# A two-helix minibinder for a cofactor biosynthesis protein

The target is a dinitrogenase iron-molybdenum cofactor biosynthesis protein from Eubacteriaceae, possibly a single domain of it. The binding site spans a helical face, the loop leading into it and the neighboring strands.

Target sequence: MKIAVSYDQGQVFDHFGKTKQFKVFDTEGKGVKTKWIVDAPEQNKFMLVGFLKGIGADVLICGKIGKDARQMLTDRNIQIFAGVSGDADAAIEHLLQGQLKDDVSAVCTGNM

The starting binder, 63 residues long: SIERELERLLQAIEEFARLATEALEEARKAGDKKGEREIQALMKEFFREQAKRYDEIEKRASQ

The binder's first helix lay along the target from Phe46 toward Trp36, while its second reached the loop containing target Pro41, Glu42 and Asn44. Every complex described here was modeled, so all structures and binding outcomes are predictions rather than measurements. Each trial changed one binder residue in the current lead, the best design up to that point.

## Helix 1 beside target Gly54 and Trp36

Trial 1 was Ala17Gly. Provided this change was present, the binder's hold on the target was predicted to loosen greatly. The alanine methyl group in helix 1 had rested against target Phe51 and Gly54, whereas glycine only grazed Gly54 and Ile55. Removing the methyl probably left a gap, and glycine also tends to destabilize helices.

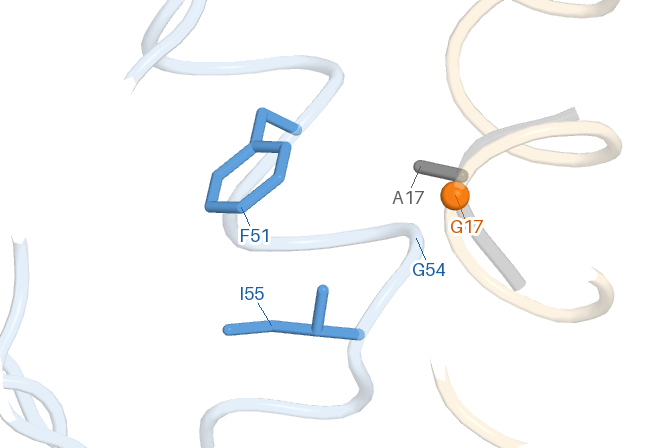
Ala17Gly near target Phe51, Gly54 and Ile55, with the old side chain in gray, the new in orange and target residues in blue. Here and below, any dashes link polar atoms that lie close in one sampled model; some don't hold up in repeat predictions, and the text doesn't count them.

Trial 2 brought Ala17Leu, and the bottom line was much poorer predicted binding. Leucine still met target Phe51 and Gly54, but binder Glu14 lost target Gly50 while binder Leu9 gained target Met47. The extra bulk may have shifted the helix, suggesting a space that fitted a methyl group and little more.

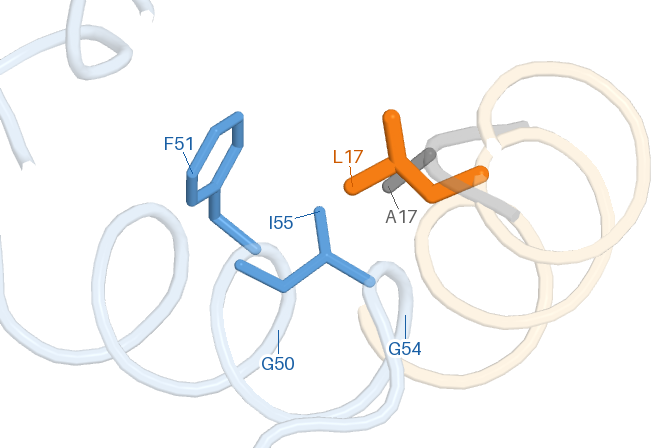
Ala17Leu near target Gly50, Phe51, Gly54 and Ile55.

In trial 3, the predicted effect of Arg28Tyr on binding was negative. Farther along helix 1, arginine had lain against target Trp36. Tyrosine found no stable partner, although binder Met43 gained target Phe51. A long, flexible side chain with a positive tip can sit favorably on a tryptophan ring, which may explain the preference for arginine.

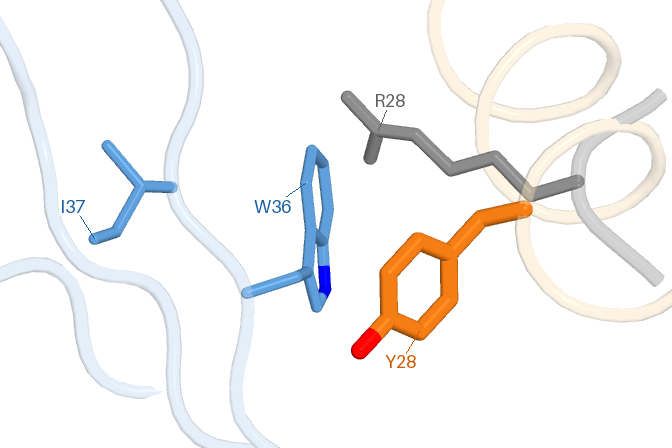
Arg28Tyr near target Trp36 and Ile37.

## The target's helical face and its margins

When Arg48Met was introduced into the current lead in trial 4, predicted binding was essentially unchanged. Both side chains at this helix 2 position merely brushed target Glu42, and binder Arg18 gained side-on contact with target Gly54. Despite their opposite charges, the arginine and glutamate apparently contributed little as a pair.

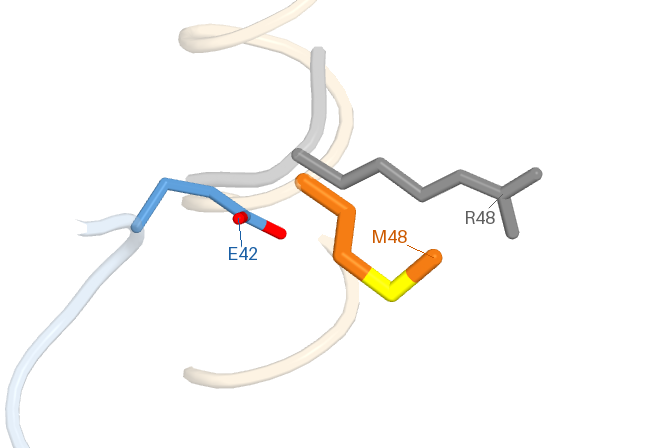
Arg48Met near target Glu42.

Trial 5 was Ile13His, and with it the binder's hold was expected to loosen sharply. Isoleucine in helix 1 had nestled among target Phe46, Met47 and Gly50. Histidine kept Met47 and Gly50 but lost Phe46, while binder Arg18 again settled against target Gly54. A flat, polar ring was probably a poor substitute for a branched hydrocarbon on this greasy surface, where covering its nitrogens would cost them their contact with water.

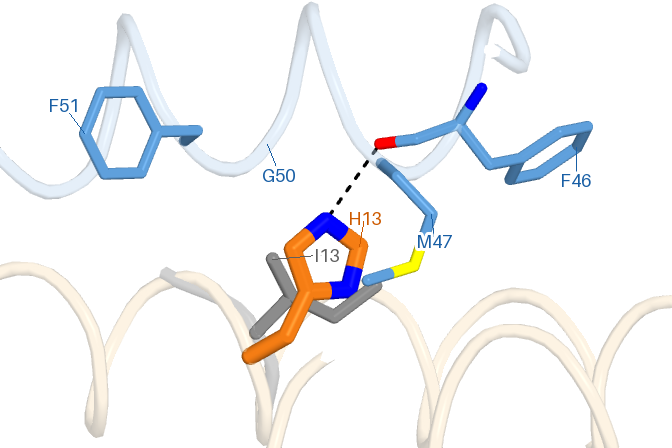
Ile13His near target Phe46, Met47, Gly50 and Phe51.

For Arg8Leu in trial 6, the bottom line was that predicted binding was unaffected. Neither residue at this helix 1 position made lasting contact with the target, so the added hydrophobic surface had nothing there to cover.

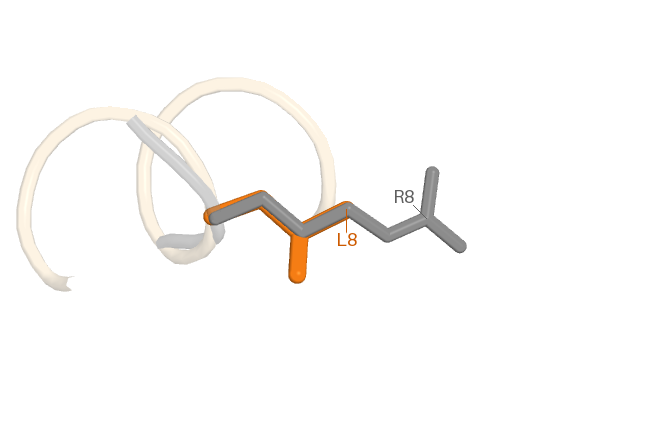
Arg8Leu, with no target residue close enough to be drawn.

The computed effect of Glu7Arg in trial 7 was neutral. The glutamate, early in helix 1, had only skimmed target Arg76, and arginine had no consistent target contact. Reversing the charge probably mattered little because the original encounter was so marginal.

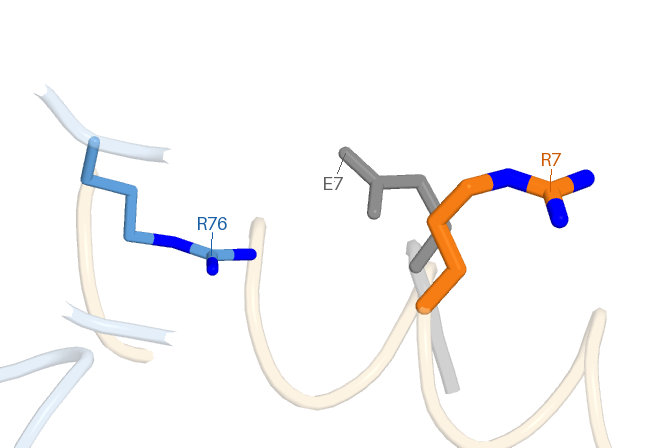
Glu7Arg near target Arg76.

## Around target Pro41, Glu42 and Arg76

When Phe47Ile entered the current lead in trial 8, predicted binding was severely weakened. The phenylalanine in helix 2 had touched target Pro41, Met47 and Phe51. Isoleucine retained Pro41 and Met47 but no longer reached Phe51, which binder Met43 now contacted. Hydrophobicity alone seemed insufficient here, probably because the position needed the reach and broad face of an aromatic ring.

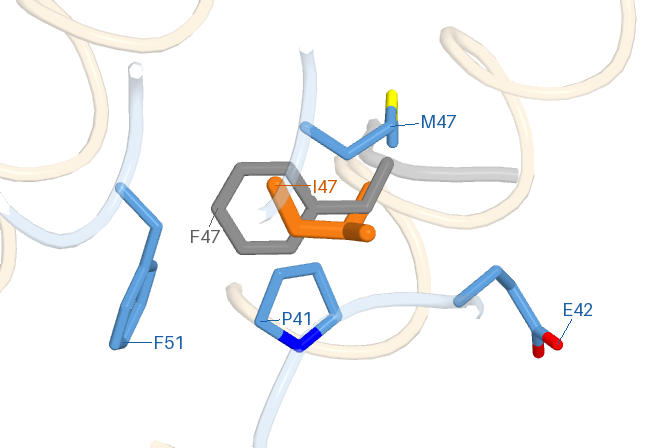
Phe47Ile near target Pro41, Glu42, Met47 and Phe51.

Trial 9 was Glu14Asp, which was predicted to loosen the binder's hold substantially. From helix 1, glutamate had stretched across target Gly50 and Lys53 and formed a salt bridge, a close pairing of opposite charges, with target Arg76. Aspartate kept the bridge but lost the other contacts, while binder Met43 gained target Phe51. Glutamate's extra methylene probably let it lie along the surface and pair its charge at the same time.

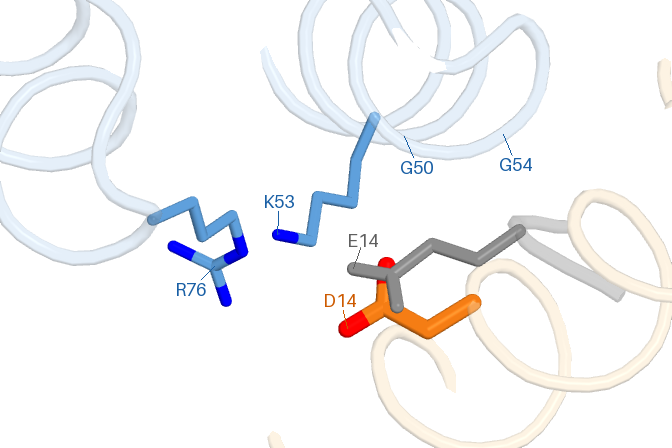
Glu14Asp near target Gly50, Lys53, Gly54 and Arg76.

With Arg48Leu in trial 10, the upshot was no real difference in predicted binding. Leucine, like arginine, only grazed target Glu42, and binder Leu10 lost contact with target Phe46 at no apparent cost. Together with the methionine variant, this suggested a permissive position on the rim.

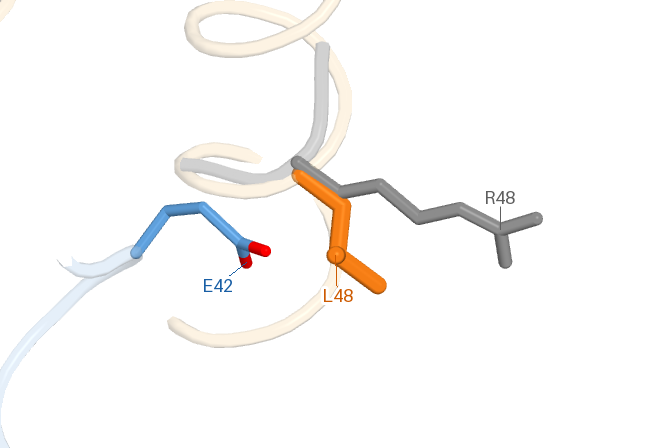
Arg48Leu near target Glu42.

## The Phe46 end of the interface

In trial 11, Leu6Ala had a negative effect on predicted binding. Leucine, near the start of helix 1, had leaned on target Phe46, which alanine could scarcely reach. The shorter side chain probably left more of that ring uncovered.

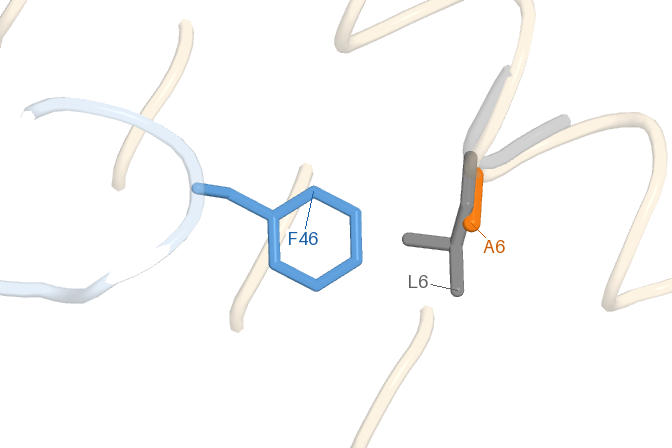
Leu6Ala near target Phe46.

When Leu6Arg was introduced in trial 12, modeled binding stayed about the same. Arginine maintained the contact with target Phe46, and binder Arg18 came to rest against target Gly54. Arginine has a hydrocarbon stem beneath its charged tip, so the comparison with alanine suggested that this position needed length more than a wholly nonpolar side chain.

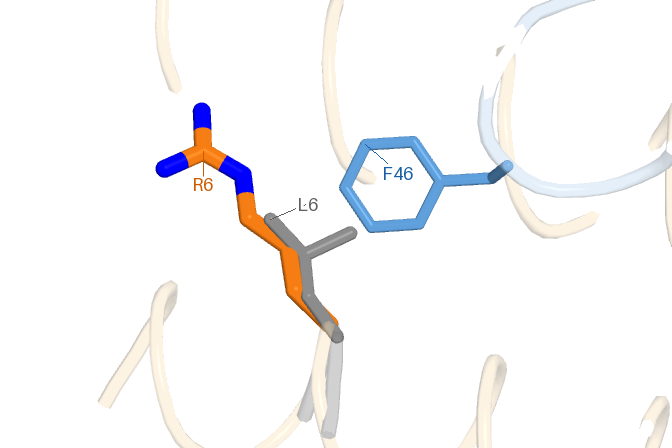
Leu6Arg near target Phe46.

Trial 13 was Ala51Leu, and with it the binder's hold was predicted to tighten. Alanine in helix 2 had contacted only target Glu42, whereas leucine also reached Asn44 and Met47. It probably filled spare room between the helix and the target loop, where even polar residues offer carbon atoms to lie against. This design became the current lead, carrying Leu51 forward.

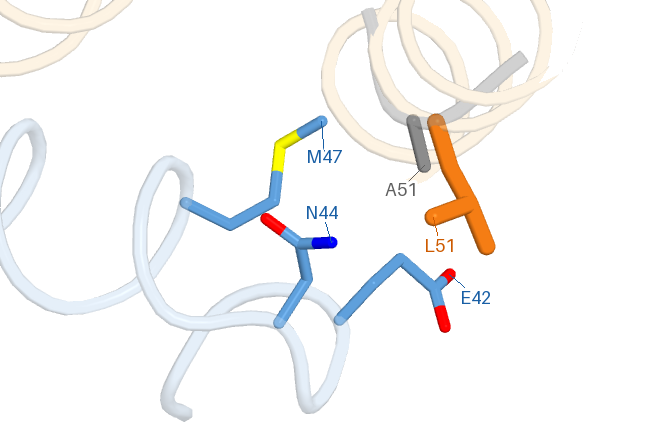
Ala51Leu near target Glu42, Asn44 and Met47.

For Glu7Asp in trial 14, the net result was unaltered predicted binding. In the current lead, Glu7 formed a salt bridge with target Arg76, and the shorter aspartate lost it without finding another partner. The bridge therefore looked dispensable, perhaps because water competes well for charges at an interface's edge.

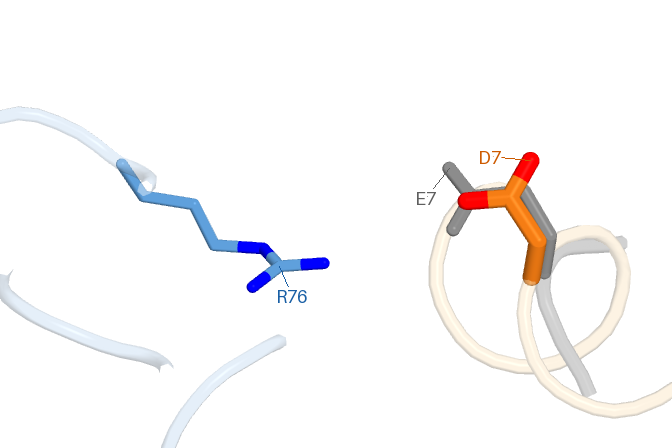
Glu7Asp near target Arg76.

## Around target Phe51 and the strands

Trial 15 repeated Phe47Ile, now alongside binder Leu51, and its predicted effect on binding was strongly negative. Phenylalanine had contacted target Pro41 and Phe51, while isoleucine met Pro41, Glu42 and Met47. Binder Thr21 also lost target Phe51, and binder Tyr54 lost target Asn44. In both backgrounds isoleucine failed to reach Phe51, strengthening the inference that this ring-to-ring contact mattered.

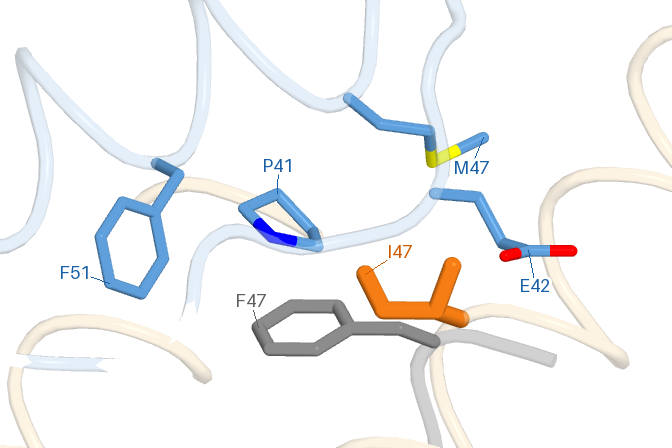
Phe47Ile near target Pro41, Glu42, Met47 and Phe51.

When Arg28Leu was put into the current lead in trial 16, predicted binding was weakened. Leucine preserved the contact with target Trp36, though binder Thr21 lost target Phe51. Binder Leu24 gained target Val38, binder Met43 gained target Phe51, and binder Glu25 formed a salt bridge with target Lys2. These contacts do not readily explain the decline. Both tyrosine and leucine lacked arginine's positive charge, so its attraction to the tryptophan ring remained a plausible reason.

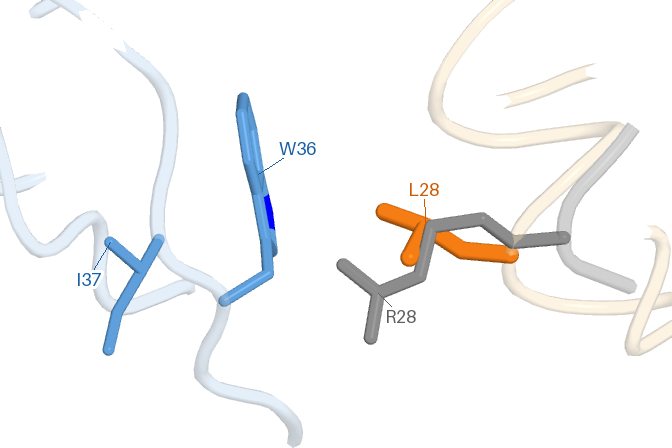
Arg28Leu near target Trp36 and Ile37.

Trial 17 was Thr21Trp, and given this change the binder's hold was expected to tighten. Threonine in helix 1 had touched target Trp36, Phe51 and Ile55. Tryptophan kept all of these and extended to Val24 and Val38 on the target's strands, while binder Glu25 formed a salt bridge with target Lys2. The large ring probably filled a hydrophobic hollow between helix and strands that threonine had only partly occupied. This design became the current lead, with both Trp21 and Leu51.

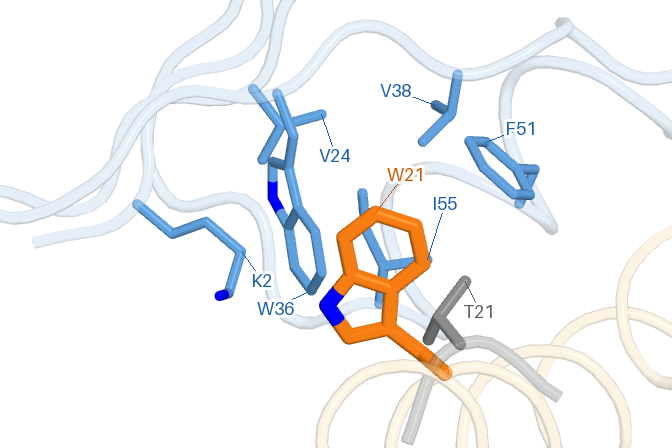
Thr21Trp near target Lys2, Val24, Trp36, Val38, Phe51 and Ile55.

In trial 18, the bottom line on Phe47Trp was comparable predicted binding. Tryptophan kept phenylalanine's contacts with target Pro41 and Phe51 and added Met47. Either aromatic ring seemed able to reach Phe51, with no evident reward for greater size, and the current lead kept phenylalanine.

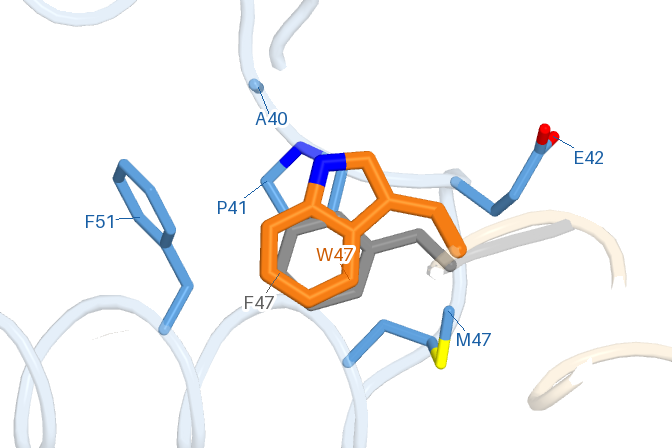
Phe47Trp near target Ala40, Pro41, Glu42, Met47 and Phe51.

## The whole interface

The best design overall combined Ala51Leu and Thr21Trp. It was predicted to bind far better than the starting design, and its interface was modeled with confidence.

Final sequence: SIERELERLLQAIEEFARLAWEALEEARKAGDKKGEREIQALMKEFFREQLKRYDEIEKRASQ

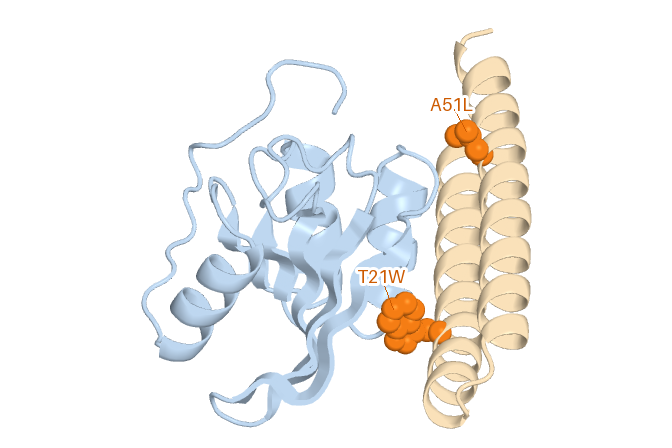
The final complex, with the target in pale blue, the binder in pale orange and side chains that differ from the start as orange spheres.

The predictions favored a hydrophobic center with side chains sized to the space available. On helix 1, that meant tryptophan at binder position 21, between the target's strands and Phe51, alanine at 17 against target Gly54, and isoleucine at 13 over target Met47 and Gly50. On helix 2, they favored an aromatic ring at 47 spanning target Pro41 and Phe51, and leucine at 51 beside target Glu42 and Asn44.

Around that center, the models preferred glutamate at binder position 14, lying across target Gly50 and Lys53 while pairing with Arg76, and arginine at 28 against target Trp36. Position 6 needed enough length to reach target Phe46, which leucine or arginine supplied. Binder positions 7, 8 and 48 tolerated the changes tried but offered no predicted gain.

The changes to avoid, on these predictions, were glycine or leucine at binder position 17, histidine at 13, aspartate at 14 and isoleucine at 47. Alanine at 6 and tyrosine or leucine at 28 were also disfavored, though less severely.